# Side-chain replacements in a minibinder against a HIT family protein

The target is a HIT family protein: MINIHMSDCLFCKIVEGKIPARCVYNDDTVMAFLDIQPVSRGHLLIIPKRHSADLLDMNAEDLQCVFVAVQSIGRAVELTTGADGFNLIVNKGEAAGQVIFHTHIHIIPRFIGDGLRHWPKIEIEDEQLDELAIRIKDSLK

The starting binder: GYTYTAYDANVTMYAYAEIHVELFEKMLEAIKGDEDVAEERAYLKEELEFYREKYEEAKDYLPNN

The predicted pose of the binder on its target:
Amino acid sequence: MINIHMSDCLFCKIVEGKIPARCVYNDDTVMAFLDIQPVSRGHLLIIPKRHSADLLDMNAEDLQCVFVAVQSIGRAVELTTGADGFNLIVNKGEAAGQVIFHTHIHIIPRFIGDGLRHWPKIEIEDEQLDELAIRIKDSLK
Amino acid sequence: GYTYTAYDANVTMYAYAEIHVELFEKMLEAIKGDEDVAEERAYLKEELEFYREKYEEAKDYLPNN
């Protein structure tokens, strides 16, 4: 997958003020703004200002700052919208639905009865789960 | 305070739509000729048509820059 150059990145342009957004949070490292095609009332994006293509490309400092901001922003969103909770979603890669390759975290407010669908479950054998656990653990070495 | 205008919405939607059109065109090409992907193809075509329409709508309301 080819990363978009920073000068071509939509979210970098938003950070730079070249493309407008409904900004709700802005500090030295982090910006948050409403999603232009929201799936629920209050759906917003939280992004690091420094460009990274996806979650795996972020440096540790930016990761920490972003997730600290998630707490404050999430609390404010629940208070503002009356949401019963929210999903925090980070899409990594096209198969997961990532369209803009600048790391961003969705806050999607949830309301009891909102009809938004959950992922379907798969059937998998216990032996396959045991094998997966070992292989994933080995890959972390 | 900051006021988000109709012009701002069109600028943002134009940029969003352009990127989405490019992605969905790429995905449709990637499954060209693939067997038994009719539902996936239909979904991608619907998304592509949606963003193409939004692109043209937003373009009509923008001055040339």
């Amino acid at each position: 997958m080819i990363n978009i150059h920073m000068s071509d990145c939509l979210f970098c342009k938003i950070v730079e003020g070249k493309i407008p957004a409904r900004c709700v949070y802005n500090d030295d490292t982090v910006m948050a703004f409403l999603d232009i095609q929201p799936v629920s009332r209050g759906h917003l994006l939280i992004i690091p200002k420094r460009h990274s293509a996806d979650l795996l490309d972020m440096n540790a400092e930016d990761l920490q700052c972003v997730f600290v901001a998630v707490q404050s922003i999430g609390r404010a969103v629940e208070l503002t919208t009356g949401a019963d909770g929210f999903n925090l979603i980070v899409n990594k890669g096209e198969a997961a639905g990532q369209v803009i390759f600048h790391t961003h975290i969705h806050i999607i407010p949830r309301f009891i009865g909102d009809g938004l669908r959950h992922w379907p479950k798969i059937e998998i054998e216990d032996e396959q789960l045991d094998e997966l656990a070992i292989r994933i653990k080995d890959s972390l070495k | 305070g900051y006021t988000y205008t109709a012009y701002d919405a069109n600028v943002t939607m134009y940029a969003y739509a352009e990127i989405h059109v490019e992605l969905f065109e790429k995905m449709l090409e990637a499954i060209k000729g693939d067997e038994d992907v009719a539902e996936e193809r239909a979904y991608l075509k619907e998304e592509l048509e949606f963003y193409r329409e939004k692109y043209e709508e937003a373009k009509d309301y923008l001055p040339n820059n």

All structures and binding outcomes described here come from computation, and none has been measured.

## Trial 1: Ala9 to Val

What happens when Ala9, in the binder's first helix, becomes Val?

Prediction: The replacement is predicted to impair binding. Ala9 only grazes target Ile36, and the Val variant cannot be placed reliably on the target. Valine branches next to the backbone, which may suit this helix poorly. The starting design remains the running best.

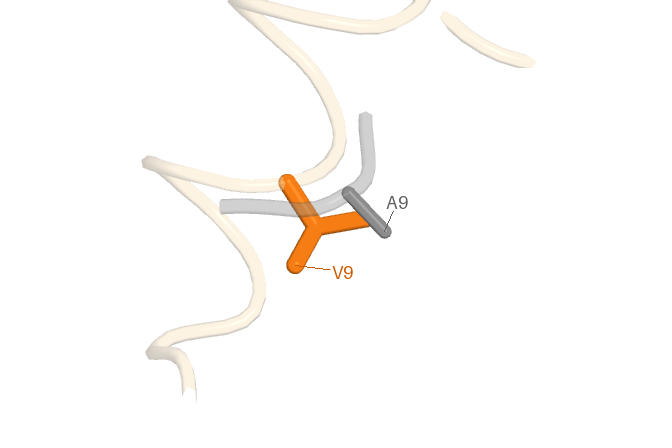
Ala9 to Val is laid onto the earlier pose, with the old side chain gray and the new one orange; target residues, blue in close-ups, are too distant to appear. The close-ups each come from a single predicted structure, whose polar contacts are dashed; the text goes by what most predictions agree on, which may be fewer bonds.

## Trial 2: Ala30 to Lys

How does the binder fare with Lys in place of Ala30, further along the first helix?

Prediction: Predicted binding is improved. Ala30 has no consistent partner, whereas Lys30 forms a salt bridge with target Glu94, and binder Tyr16 also gains contact with target Gln37. A long, positive side chain reaching an acidic one probably explains the gain. Lys30 is carried forward.

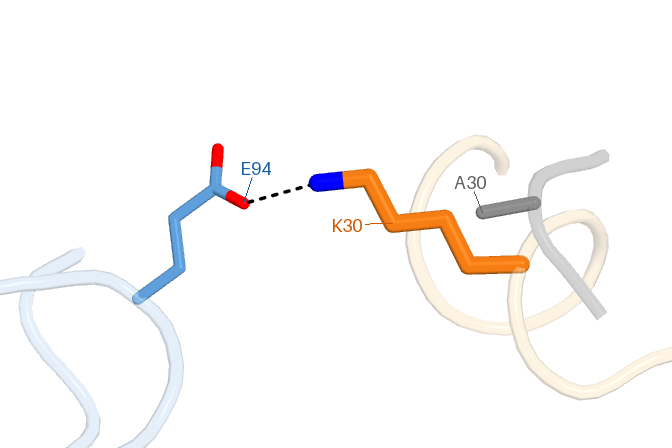
Ala30 to Lys is shown with target Glu94.

## Trial 3: Asp8 to Glu

What if Asp8, in the binder's first helix, is lengthened to Glu?

Prediction: Predicted affinity is lower than for the running best. Asp8 rests against target Pro20, while the Glu variant has no dependable bound model. The charge is the same, so length or shape may matter here.

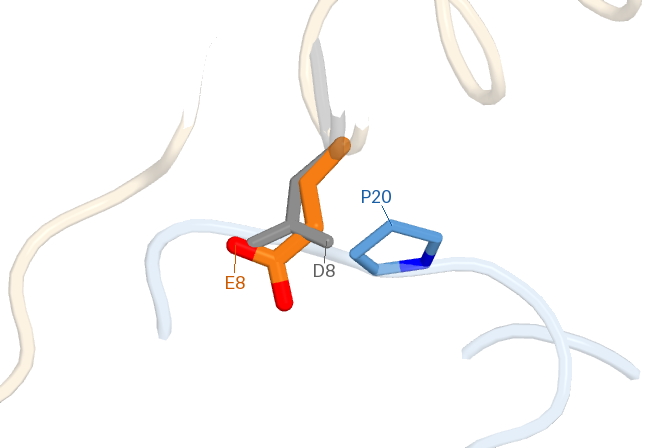
Asp8 to Glu is shown with target Pro20.

## Trial 4: Asp8 to Ile

What does Ile do at the same binder position?

Prediction: Predicted binding is greatly reduced. The binder's placement becomes uncertain, leaving the contact with target Pro20 in doubt. Together with the Glu result, this suggests a preference for a short, polar side chain, and Asp8 stays.

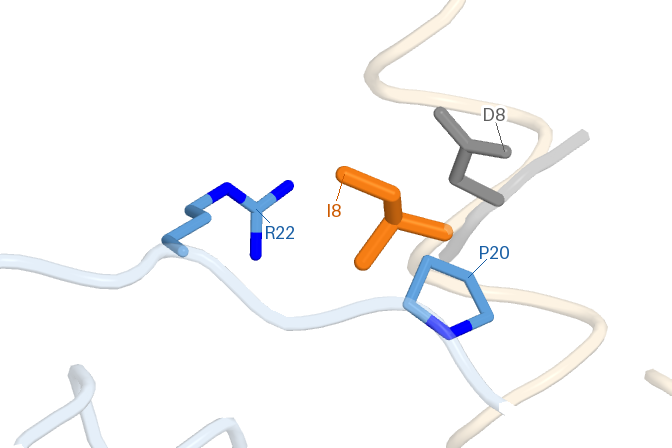
Asp8 to Ile appears beside target Pro20 and Arg22.

## Trial 5: Tyr16 to Asn

How does Asn compare with Tyr16, midway along the binder's first helix?

Prediction: It is predicted to be strongly deleterious. Tyr16 lies against target Leu10, Ile36, Gln37 and Ile100, and no convincing complex emerges with Asn. A small amide presumably cannot cover this largely hydrophobic patch as an aromatic ring does.

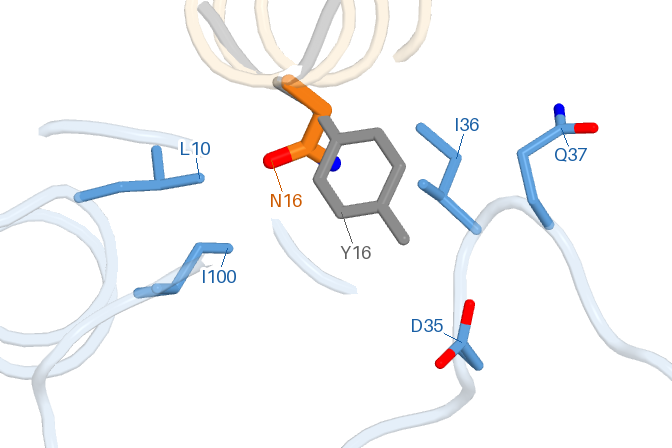
Tyr16 to Asn is laid onto the earlier pose among target Leu10, Asp35, Ile36, Gln37 and Ile100.

## Trial 6: Lys26 to Met

What follows from changing Lys26, in the binder's first helix, to Met?

Prediction: The variant is inferior by the computed score. Lys26 only brushes target Met1, and Met26 makes an equally faint contact with target Glu94. These contacts explain little, although losing a positive charge near Glu94 may contribute.

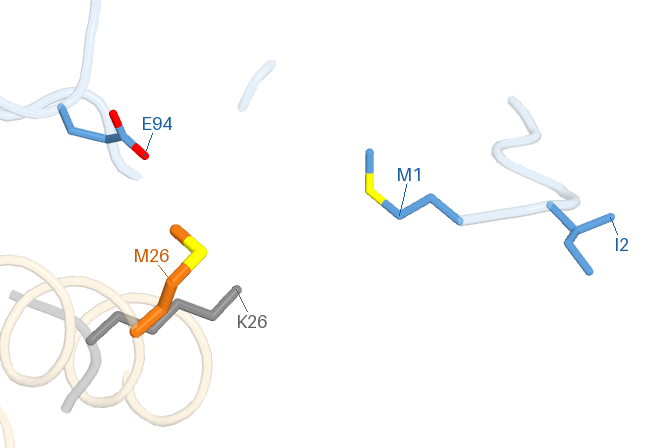
Lys26 to Met is shown with target Met1, Ile2 and Glu94.

## Trial 7: Lys26 to Tyr

And if binder Lys26 becomes Tyr?

Prediction: Predicted affinity is much lower. The light touch on target Met1 gives way to a complex too uncertain to interpret. Like Met, Tyr removes the charge, and its rigid ring may also be harder to accommodate. Lys26 is retained.

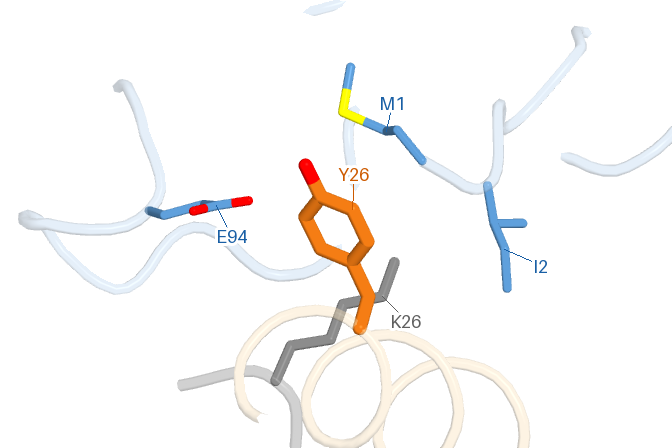
Lys26 to Tyr is shown with target Met1, Ile2 and Glu94.

## Trial 8: Ala9 to Glu

What is the effect of Glu in place of Ala9 in the binder's first helix?

Prediction: This replacement is predicted to be beneficial. Where Ala9 scarcely reaches target Ile36, Glu9 lies against it and forms a salt bridge with target Arg22. Unlike Val, Glu offers both reach and a complementary charge, which likely accounts for the difference. Glu9 joins Lys30 in the running best.

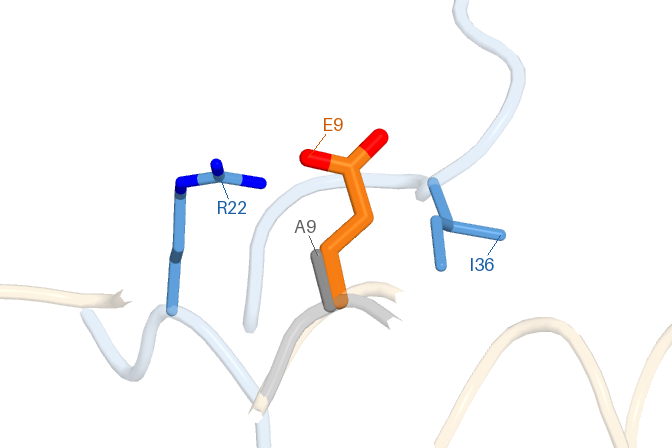
Ala9 to Glu appears with target Arg22 and Ile36.

## Trial 9: Ile19 to Tyr

How does the binder respond when Ile19, in its first helix, becomes Tyr?

Prediction: Predicted binding is sharply reduced. Ile19 makes a hydrophobic contact with target Leu10, but the Tyr variant finds no well-defined position. The larger ring may crowd this part of the interface.

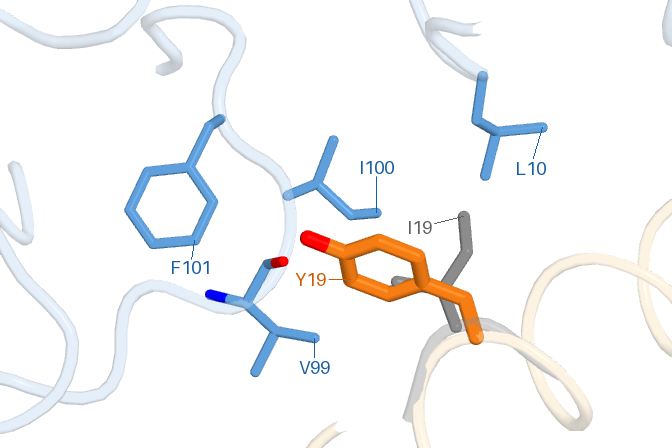
Ile19 to Tyr is laid onto the earlier pose near target Leu10, Val99, Ile100 and Phe101.

## Trial 10: Met13 to Leu

What comes of exchanging Met13 for Leu in the binder's first helix?

Prediction: The exchange is predicted to impair binding severely. Met13 touches target Ile36 and Gln37, whereas Leu13 keeps only Gln37. Binder Ile19 gains contacts with target Val99 and Ile100, apparently without making up the loss. The longer, flexible Met chain may be needed to reach Ile36.

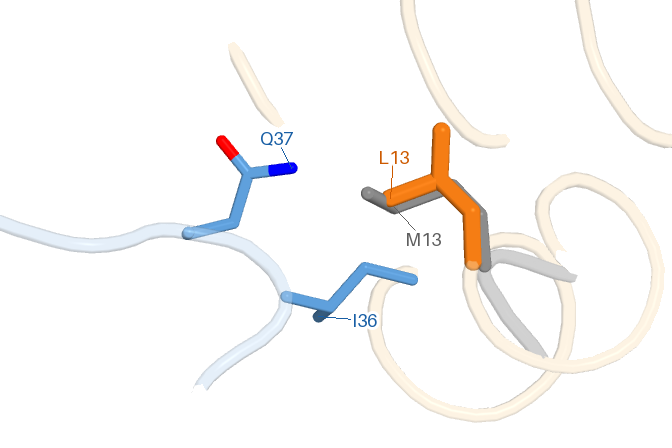
Met13 to Leu is shown with target Ile36 and Gln37.

## Trial 11: Tyr4 to Asp

What if Tyr4, in the loop before the binder's first helix, becomes Asp?

Prediction: Predicted affinity is far lower. Tyr4 lies along target Pro20, Ala21 and Arg22, and with Asp the bound arrangement is unresolved. An acid could in principle pair with Arg22, but that seems a poor substitute for the ring's broad surface.

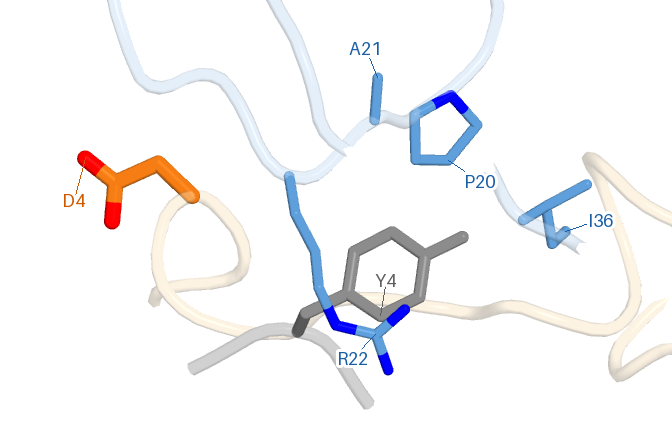
Tyr4 to Asp is laid onto the earlier pose beside target Pro20, Ala21, Arg22 and Ile36.

## Trial 12: Ile19 to Pro

What does Pro do in place of Ile19 in the binder's first helix?

Prediction: It is predicted to be highly deleterious. No trustworthy model shows what becomes of the contact with target Leu10. Proline lacks the backbone hydrogen that helps hold a helix together, so it may distort the main binding helix. Ile19 stays.

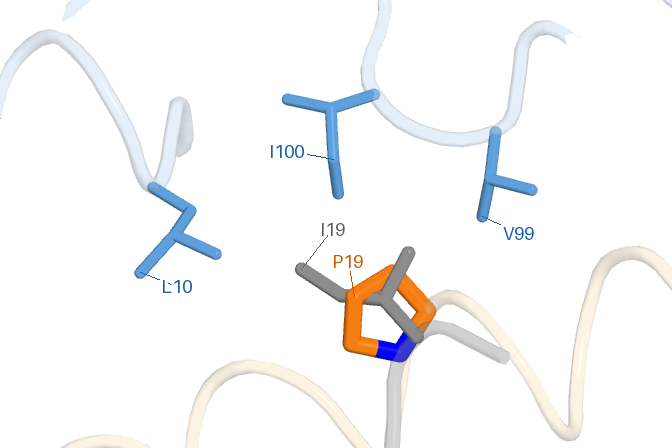
Ile19 to Pro appears with target Leu10, Val99 and Ile100.

## Trial 13: Tyr4 to Leu

How does Leu compare with Tyr4 in the binder's opening loop?

Prediction: Predicted binding is much reduced. Tyr4 covers target Pro20 through Arg22, while the Leu variant cannot be positioned with confidence. With both Asp and Leu faring poorly, the flat ring or its hydroxyl seems to matter beyond simple hydrophobicity.

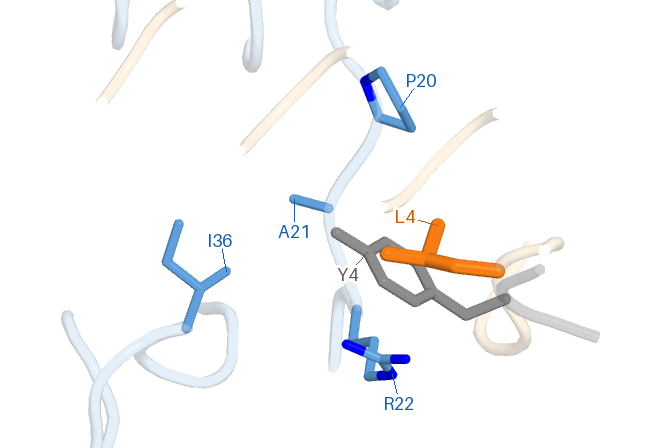
Tyr4 to Leu is shown with target Pro20, Ala21, Arg22 and Ile36.

## Trial 14: Tyr16 to Ile

What happens when Tyr16 of the binder's first helix becomes Ile?

Prediction: Predicted affinity is lower. Ile16 keeps the contacts with target Leu10 and Ile36 but loses Gln37 and Ile100. The penalty is milder than with Asn, suggesting that a hydrophobic side chain does part of the job and a large ring spans the whole patch.

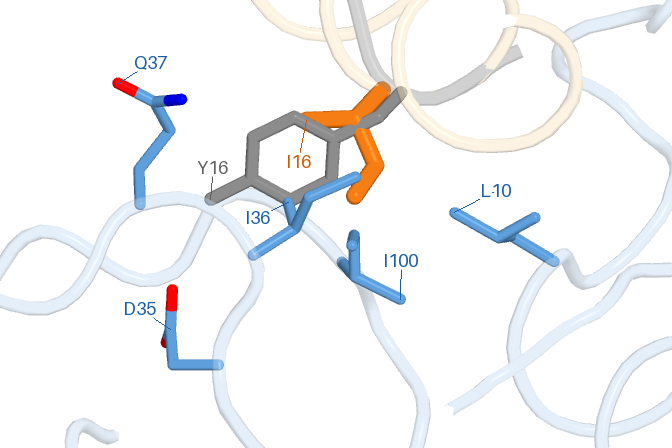
Tyr16 to Ile appears among target Leu10, Asp35, Ile36, Gln37 and Ile100.

## Trial 15: Leu23 to Tyr

What follows when Leu23, in the binder's first helix, becomes Tyr?

Prediction: Predicted binding is greatly improved. Tyr23 keeps the contacts that Leu makes with target Glu94 and Val99 and adds a hydrogen bond to the Glu94 backbone. Binder Met27 also comes to rest against Glu94. The ring probably preserves the packing while carrying its hydroxyl within reach of the backbone. Tyr23 enters the running best.

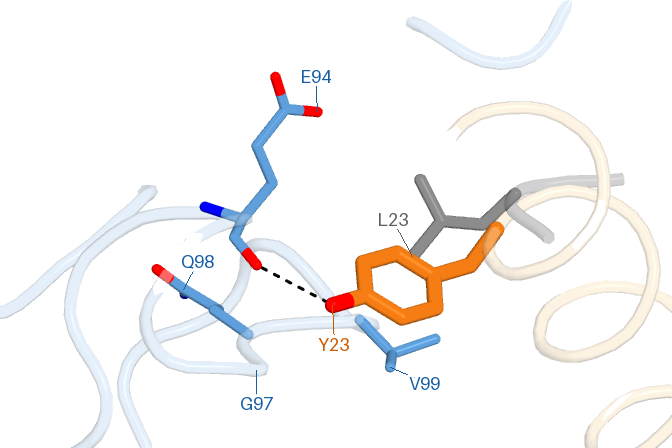
Leu23 to Tyr is shown with target Glu94, Gly97, Gln98 and Val99.

## Trial 16: Phe50 to Asp

How does the binder fare with Asp in place of Phe50, in its second helix?

Prediction: Predicted binding is essentially unchanged. Phe50 leans on target Gln37, which Asp50 hardly reaches. Binder Lys54 picks up a contact with Gln37, while binder Glu9 loses its contact with target Ile36. These shifts may balance, or Phe50 may contribute little. The running best keeps Phe50.

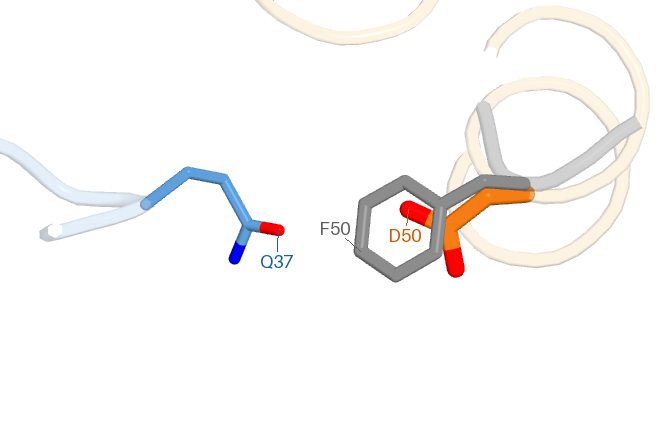
Phe50 to Asp is shown with target Gln37.

## Which design ranks highest?

The best design in the series combines Ala9 to Glu, Leu23 to Tyr and Ala30 to Lys. Its predicted binding is greatly improved over the start, and its interface is modelled with confidence.

Its sequence: GYTYTAYDENVTMYAYAEIHVEYFEKMLEKIKGDEDVAEERAYLKEELEFYREKYEEAKDYLPNN

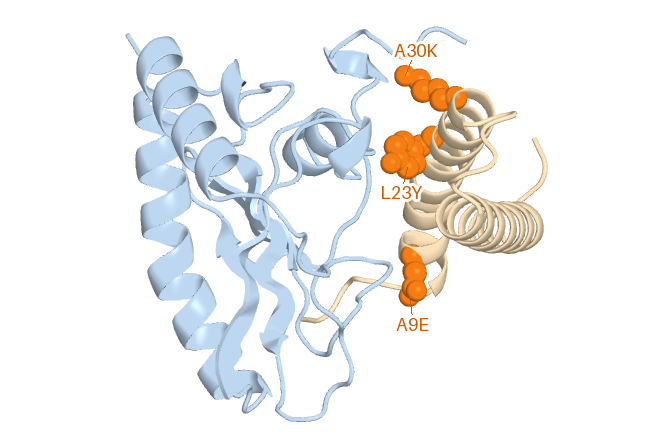
The whole complex shows the target in pale blue and the binder in pale orange, with binder Glu9, Tyr23 and Lys30 as orange spheres.

## What does this target want from a binder?

The predictions favor an interface carried by the binder's first helix and the loop before it. Tyrosine suits three positions: Tyr4 along target Pro20 to Arg22, Tyr16 across target Leu10, Ile36, Gln37 and Ile100, and Tyr23 against target Val99 with a hydrogen bond to the Glu94 backbone. They also favor a short Asp8 by target Pro20, a flexible Met13 reaching target Ile36 and an aliphatic Ile19 on target Leu10. Binder Val11, Thr12, His20, Glu22 and Met27 make contacts too, including a hydrogen bond from Thr12 to the target Pro20 backbone, but no trial tests them.

Around this core, the predictions favor complementary charges: binder Glu9 for target Arg22, and binder Lys26 and Lys30 for target Glu94, with which both form salt bridges in the final model. Position 50 appears more tolerant, accepting Phe or Asp.

The predictions disfavor removing the rings at binder positions 4 and 16, giving up the charge at 26, and placing Glu or Ile at 8, Val at 9, Leu at 13, or Tyr or Pro at 19. Even a conservative replacement can lower predicted affinity, so length and shape deserve as much attention as chemical class.